Antibody Substitutions Against a SUI1 Domain-Containing Protein

The target is a eukaryotic SUI1 domain-containing protein, or possibly a single domain of it. The antibody Fv is modelled against a largely helical site, where hydrophobic side chains lie among charged ones and adjoining loops extend the surface.

Target sequence: MVDIDIQIPSAFDPFAEAKDSGAPGAKEYVHIRIQQRNGKKSLTTVQGLRKEFSYEKILKDLKKEFCCNGNVVQDKELGKVIQLQGDQRKNVSHFLVTAGVVKKDQIKIHGF

Starting Fv: VH: EVTLKESGPALVKPTQTLTLTCTFSGFSISEIFTVAGWIRQPPGKALEWLANIHWNDDKYYNPSLKNRLTISKDTSKNQVVLTMTNMDPVDTATYYCARLGSASFDVWGQGTMVTVSS VL: DIQMTQSPSSLSASVGDRVTITCLASEDIEVGLAWYQQKPGKAPKLLIYALSILKSGVPSRFSGSGSGTDYTLTISSLQPEDFATYYCQQSLSPSWTFGGGTKVEIK

Numbering runs sequentially along each chain shown and follows no antibody scheme. Binder residues carry the label VH or VL, and unlabelled residues belong to the target. Every structure here, and every gain, loss or tie, is computed rather than measured.

In the starting model, CDR-H1 lies against the target's F53, K57, I58 and V101, while CDR-H2 meets F53 and the backbone of A99. CDR-H3 reaches the helical residues E65, H94 and T98. VL contacts E65, F66, K90 and H94, along with the loop residue K104. Each mutant is built on the current lead and compared with it, beginning with the starting Fv.

1. VL V31I lengthens a CDR-L1 valine that rests against the target's K90 and H94. Predicted affinity is essentially unchanged, and the starting Fv remains the current lead. The isoleucine keeps both contacts and also reaches N91. There seems to be room for an extra methyl group here, but little reward for it.

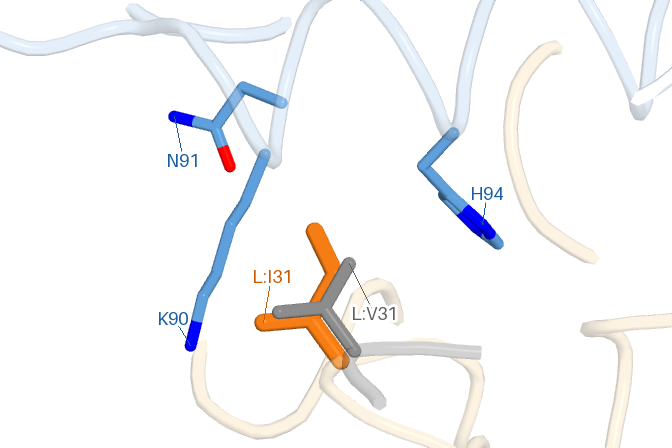
VL V31I is shown beside K90, N91 and H94, with the old side chain in gray, the new one in orange and target residues in blue. Each close-up shows one of several predicted models, with close polar atoms joined by dashes; the text follows the consensus of the predictions, so the two can differ.

2. VL G32Q in CDR-L1 is paired with VL A50I in CDR-L2. The glycine only grazes H94, and the alanine lies at the edge of contact with N91 and H94. This mutant comes out far behind in the prediction and is dropped. No reliable bound arrangement emerges, so its contacts cannot be read. Enlarging both small residues may crowd the target helix, although their separate effects are unknown.

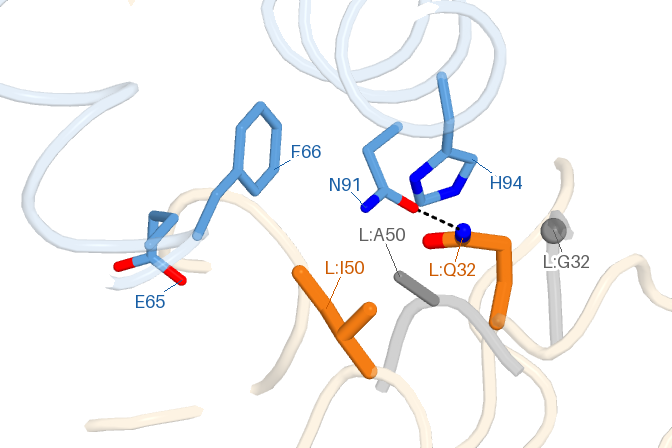
VL G32Q and VL A50I appear with the target's E65, F66, N91 and H94.

3. VH F33H replaces the CDR-H1 phenylalanine that nestles among F53, K57, I58 and V101. The substitution is predicted to diminish binding greatly, so phenylalanine stays. The mutant cannot be placed on the target with confidence. Histidine is aromatic but smaller and more polar, which probably makes it a poor partner for these hydrophobic side chains and the aliphatic stem of the lysine.

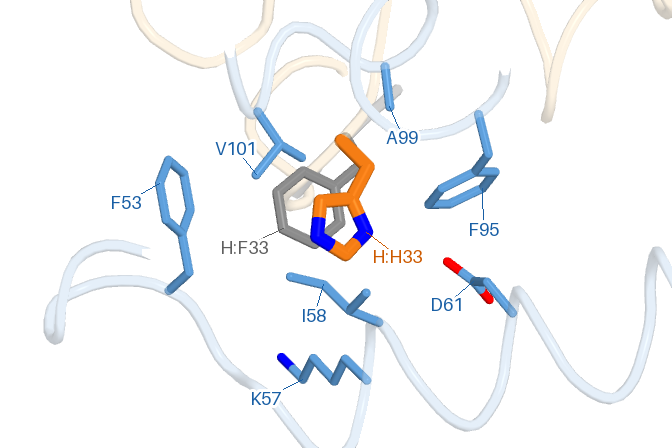
VH F33H is drawn among target residues including F53, K57, I58 and V101.

4. VL G32T puts a branched side chain on the glycine that skims H94, with no accompanying substitution. Predicted affinity is much lower, and the current lead stands. The modelled complex is too uncertain to supply new contacts. Threonine may not fit so close to the helix, or CDR-L1 may need a backbone shape that glycine adopts more easily. A residue with little direct contact can still be hard to replace.

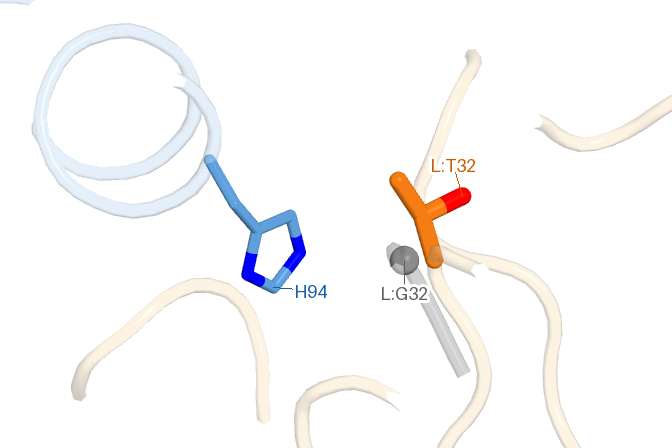
VL G32T is laid onto the current lead's pose beside the target's H94.

5. VH H54D introduces a negative charge in CDR-H2, where the histidine lightly brushes T98, A99 and G100. The mutant falls far behind in the prediction and is set aside. It has no dependable docked structure, so any explanation is tentative. These target residues mark the end of a helix, where exposed backbone carbonyls could make a nearby carboxylate unfavorable.

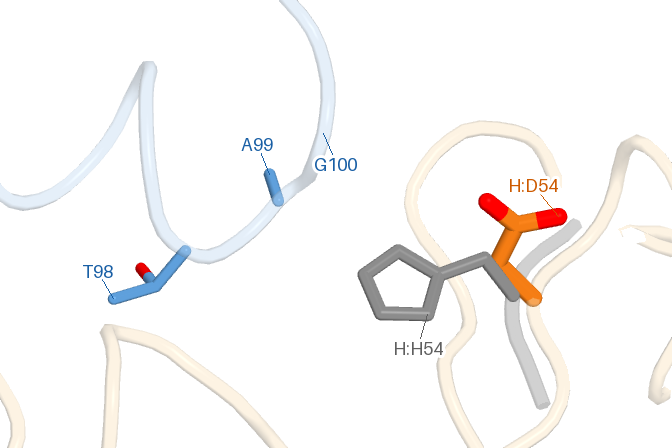
VH H54D is superimposed on the current lead's pose near the target's T98, A99 and G100.

6. VH N56V and VL Y49Q are made together. The CDR-H2 asparagine scarcely reaches G100, while the framework tyrosine forms a hydrogen bond to the backbone of E65. The pair is predicted to diminish binding sharply, and neither substitution is kept. How this mutant would sit on the target is unresolved. Glutamine may be too short to replace the tyrosine's bond, but the valine could also disturb CDR-H2.

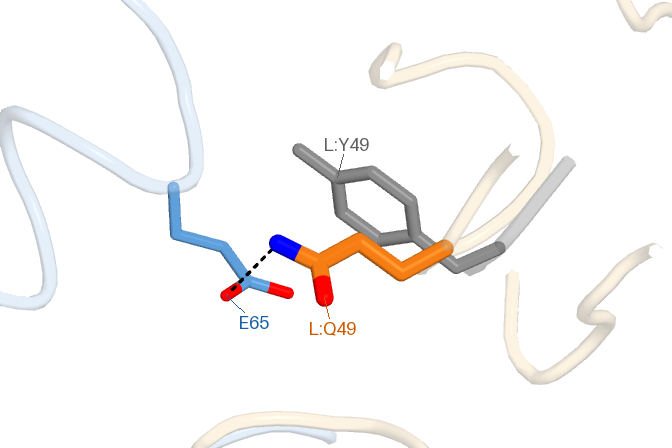
VL Y49Q is shown next to the target's E65.

7. VH A103V enlarges a CDR-H3 alanine that lies against H94 and T98. Predicted affinity is higher, and this mutant becomes the current lead. The valine contacts H94 and F95, and elsewhere VH F33 gains contact with A99. A modestly larger hydrophobic group probably fills space beside the F95 ring that alanine leaves open.

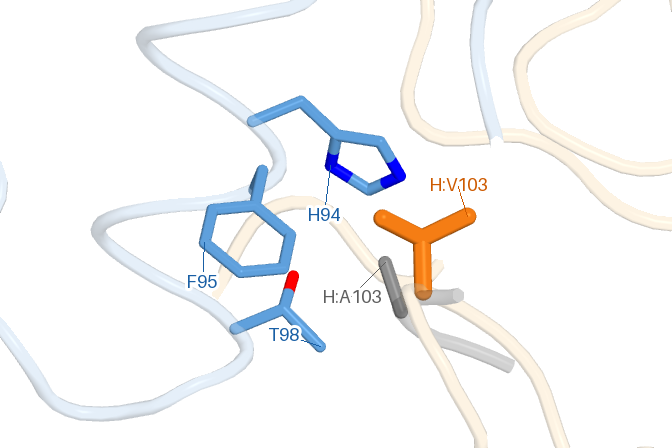
VH A103V appears with the target's H94, F95 and T98.

8. VL V31S puts a small polar residue in place of the valine contacting K90 and H94. It comes out behind in the prediction, so valine is retained. Serine hardly reaches either target residue, and the hydrogen bond from VL S91 to H94 disappears. Since isoleucine is tolerated, the position appears to need enough nonpolar bulk to cover the lysine stem and histidine ring.

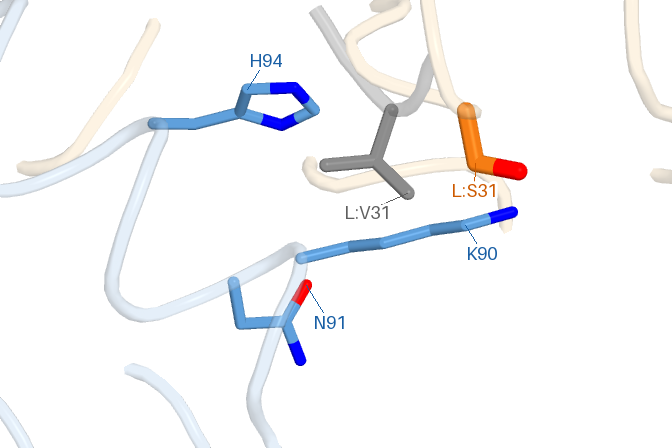
VL V31S is drawn beside the target's K90, N91 and H94.

9. VH S102G is combined with VL L92Y. In the current lead, the CDR-H3 serine hydrogen-bonds to E65 and lies against E65 and F95, while the CDR-L3 leucine touches K104. Together the substitutions are predicted to boost binding, and both pass into the current lead. Glycine makes only glancing contact, but neighboring VH V103 gains a backbone hydrogen bond to E65 and contact with T98. The tyrosine still meets K104, and VH F33 loses its contact with A99. Glycine may let CDR-H3 settle closer, and tyrosine may offer the lysine a broader surface, but neither can be credited alone.

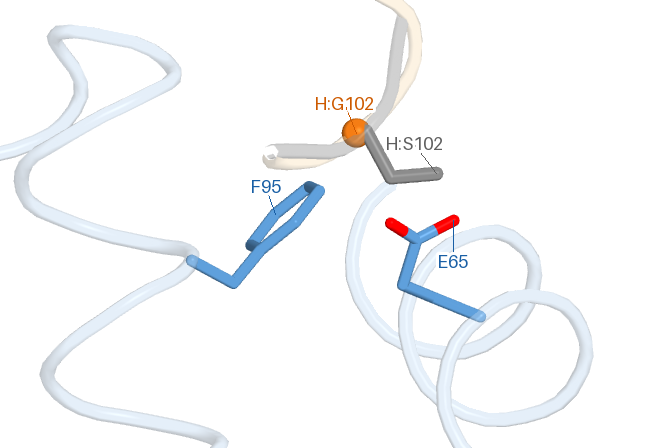
VH S102G is shown with the target's E65 and F95.

10. VH F33V removes the ring that contacts F53, K57, I58 and V101, while keeping the position hydrophobic. Predicted affinity is lower, and the current lead is unchanged. Valine touches only A99, and VH V103 loses contact with T98. Taken with the histidine mutant, this suggests that the patch needs reach as well as nonpolar character.

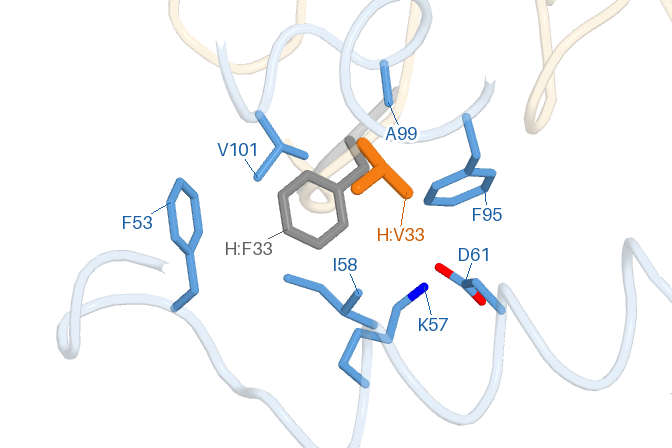
VH F33V appears among target residues including F53, K57, I58, A99 and V101.

11. VH Y60F deletes the hydroxyl of a CDR-H2 tyrosine that hydrogen-bonds to K103. The mutant comes out about level in the prediction and is not adopted. Phenylalanine has no persistent target contact, and VH V103 again loses T98. The bond to this loop lysine may be worth little because water can satisfy both partners nearly as well.

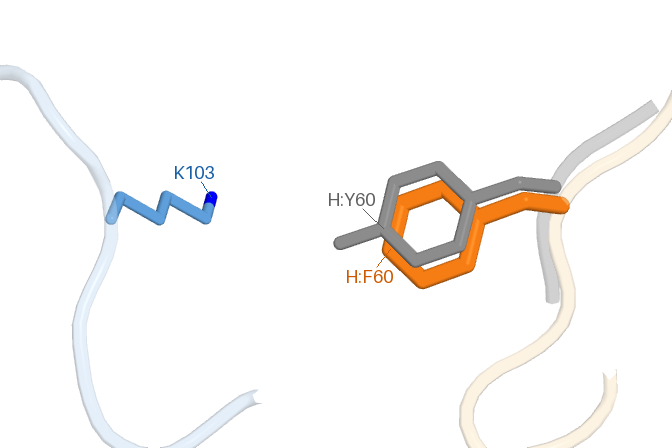
VH Y60F is drawn near the target's K103.

12. VL W96F shrinks a CDR-L3 aromatic residue that only just reaches T98. This mutant comes out ahead in the prediction and takes over as the current lead. Phenylalanine touches T98 just as lightly, so the contacts do not explain the gain. One possibility is that the smaller ring fits better where VL meets VH.

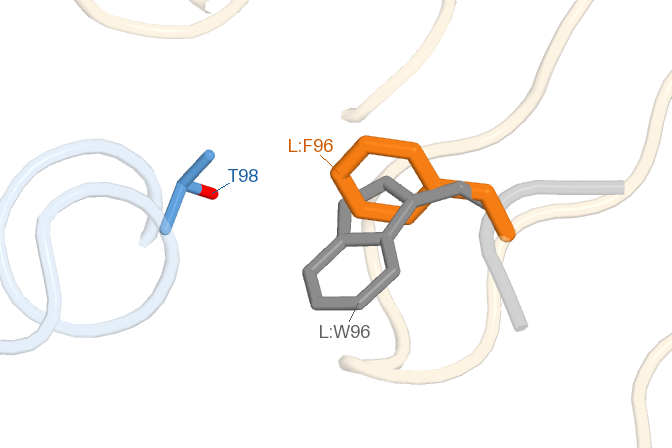
VL W96F is shown beside the target's T98.

13. VH D58N neutralizes a CDR-H2 aspartate that forms a salt bridge with K103. Predicted affinity holds roughly steady, and aspartate stays in the current lead. Asparagine makes no lasting target contact, and the hydrogen bond from VH Y60 to K103 is also lost. As with VH Y60F, polar contacts to this lysine seem to contribute little overall.

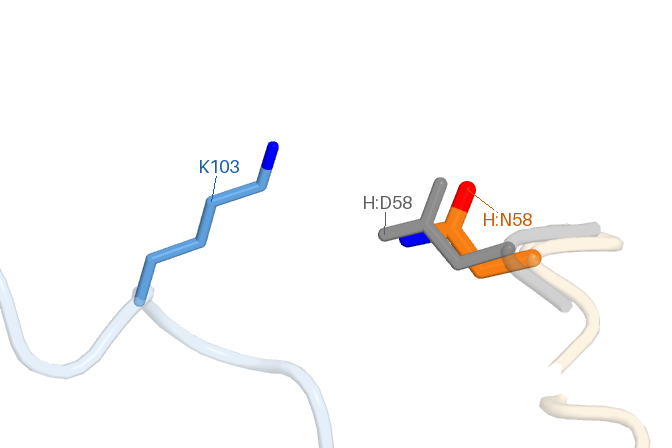
VH D58N appears with the target's K103.

14. VH V103A restores the original alanine, alongside VL G32S. The valine contacts H94, F95 and T98 and bonds to E65 through its backbone, whereas the glycine merely grazes H94. Predicted affinity is far lower, and both substitutions are discarded. Alanine preserves the backbone bond but gives up the packing, while serine adds a hydrogen bond to H94. That new bond evidently does not offset the costs. Earlier single substitutions favor valine and glycine at these positions, so both changes may contribute.

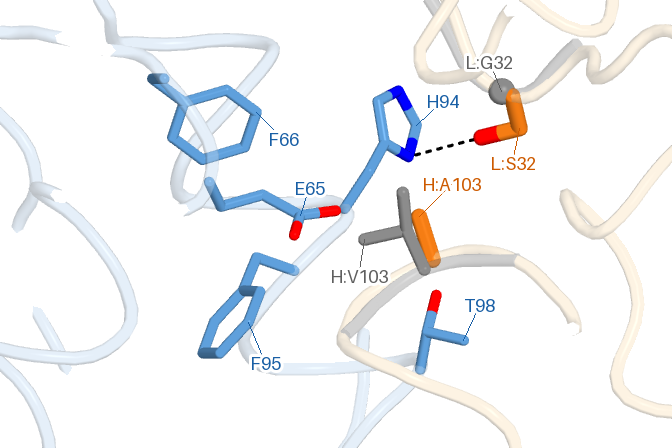
VH V103A and VL G32S are drawn with the target's E65, F66, H94, F95 and T98.

15. VH E31D and VH F33W both alter CDR-H1. The glutamate has marginal contact with K57, and the phenylalanine sits against F53, K57, I58 and V101. The combination is predicted to diminish binding and is not carried forward. Aspartate has no consistent contact, while tryptophan touches the same residues as phenylalanine. The larger ring may fit less comfortably, but the contacts do not show this, and the shorter acid could also be responsible.

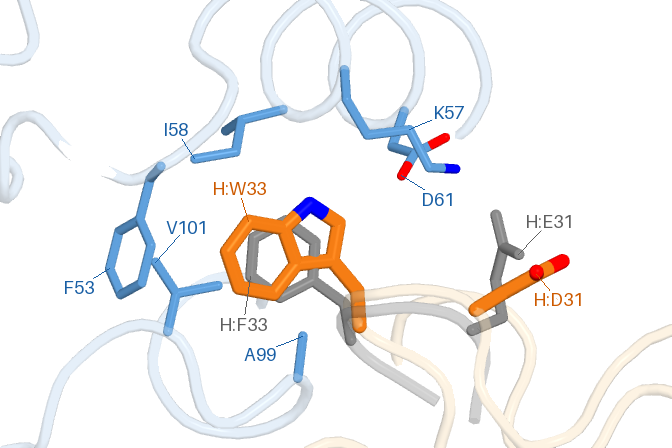
VH E31D and VH F33W are shown with target residues including F53, K57, I58 and V101.

16. VH V103Y places a large aromatic residue where valine contacts H94, F95 and T98 and makes its backbone bond to E65. The mutant comes out far behind in the prediction, so valine remains. Tyrosine lies against F66, N91, H94 and F95 and hydrogen-bonds to the N91 backbone, but its own backbone bond to E65 is absent. New hydrogen bonds also join the VH G102 backbone to T98 and VL Y49 to E65. The ring probably pushes CDR-H3 out of its preferred seat, so added contacts need not mean a better fit.

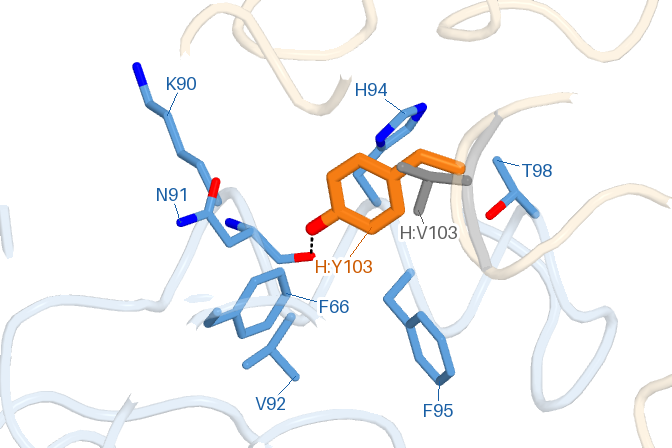
VH V103Y appears among target residues including F66, N91, H94, F95 and T98.

17. VH G102A adds a methyl group to the CDR-H3 glycine that passes lightly over E65, F95 and T98. Predicted affinity is lower, and glycine is kept. Alanine presses against E65 and F95 and forms a backbone hydrogen bond to T98, but VH V103 loses its bond to E65 and its contact with T98. Those interactions are also missing with serine at VH position 102, suggesting that even a small side chain here displaces the neighboring valine.

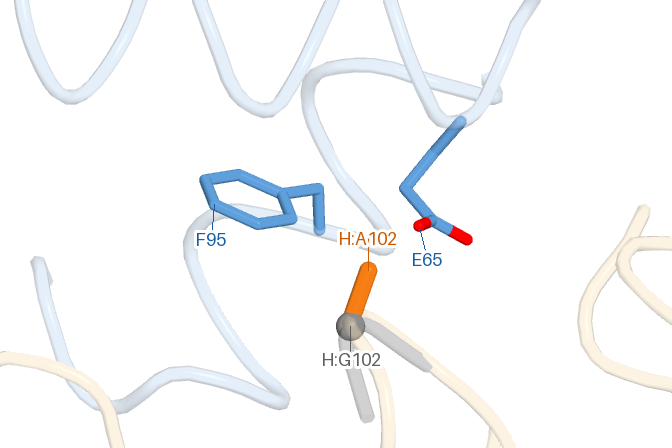
VH G102A is drawn beside the target's E65 and F95.

18. VH F105L changes a CDR-H3 phenylalanine that has no sustained contact with the target. The prediction is close to a tie, and the current lead is retained. Leucine likewise stays clear of the target. Elsewhere, VH V103 trades contact with T98 for packing against E65, and VL S91 loses its hydrogen bond to H94. The position probably supports the loop from within the antibody, a role either hydrophobic residue can fill.

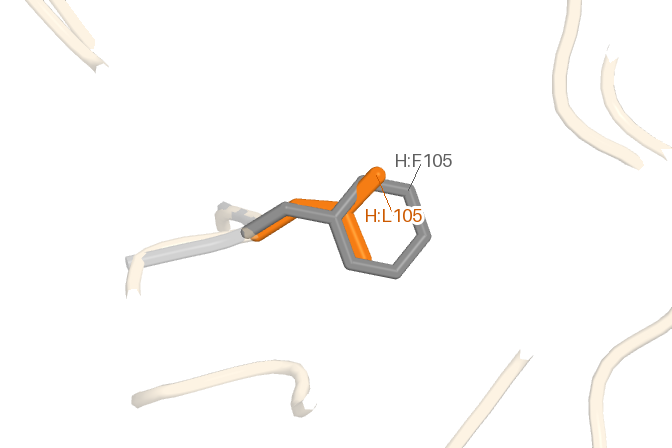
VH F105L is shown with no target residue close enough to be drawn.

The best design overall is mutant 12, which carries VH S102G, VH A103V, VL L92Y and VL W96F. Its predicted affinity is far higher than that of the starting Fv, and its interface is modelled with confidence.

Final Fv: VH: EVTLKESGPALVKPTQTLTLTCTFSGFSISEIFTVAGWIRQPPGKALEWLANIHWNDDKYYNPSLKNRLTISKDTSKNQVVLTMTNMDPVDTATYYCARLGGVSFDVWGQGTMVTVSS VL: DIQMTQSPSSLSASVGDRVTITCLASEDIEVGLAWYQQKPGKAPKLLIYALSILKSGVPSRFSGSGSGTDYTLTISSLQPEDFATYYCQQSYSPSFTFGGGTKVEIK

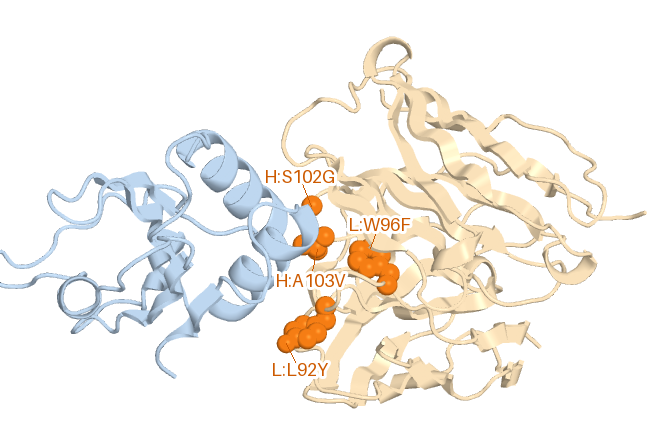
The whole final complex has the target in pale blue and the binder in pale orange, with side chains that differ from the start as orange spheres.

Against this target, the predictions favor hydrophobic side chains of closely matched size. VH position 33 does best with phenylalanine against F53, K57, I58 and V101. VH position 103 does best with valine against H94, F95 and T98, preceded by a glycine that appears to let its backbone reach E65. VL position 31 takes valine or isoleucine over K90 and H94, and VL position 32 is best left as glycine. Phenylalanine is preferred to tryptophan at VL position 96, while tyrosine at VL position 92 is supported only in combination with VH S102G.

The predictions disfavor smaller or more polar residues at VH position 33 and VL position 31, a bulky ring at VH position 103, and aspartate in place of VH H54. VH N56, VL Y49 and VL A50 are safest retained, though the evidence for each comes from paired substitutions. The polar contacts to K103 appear dispensable, so the priority is a snug fit against the helices without crowding them.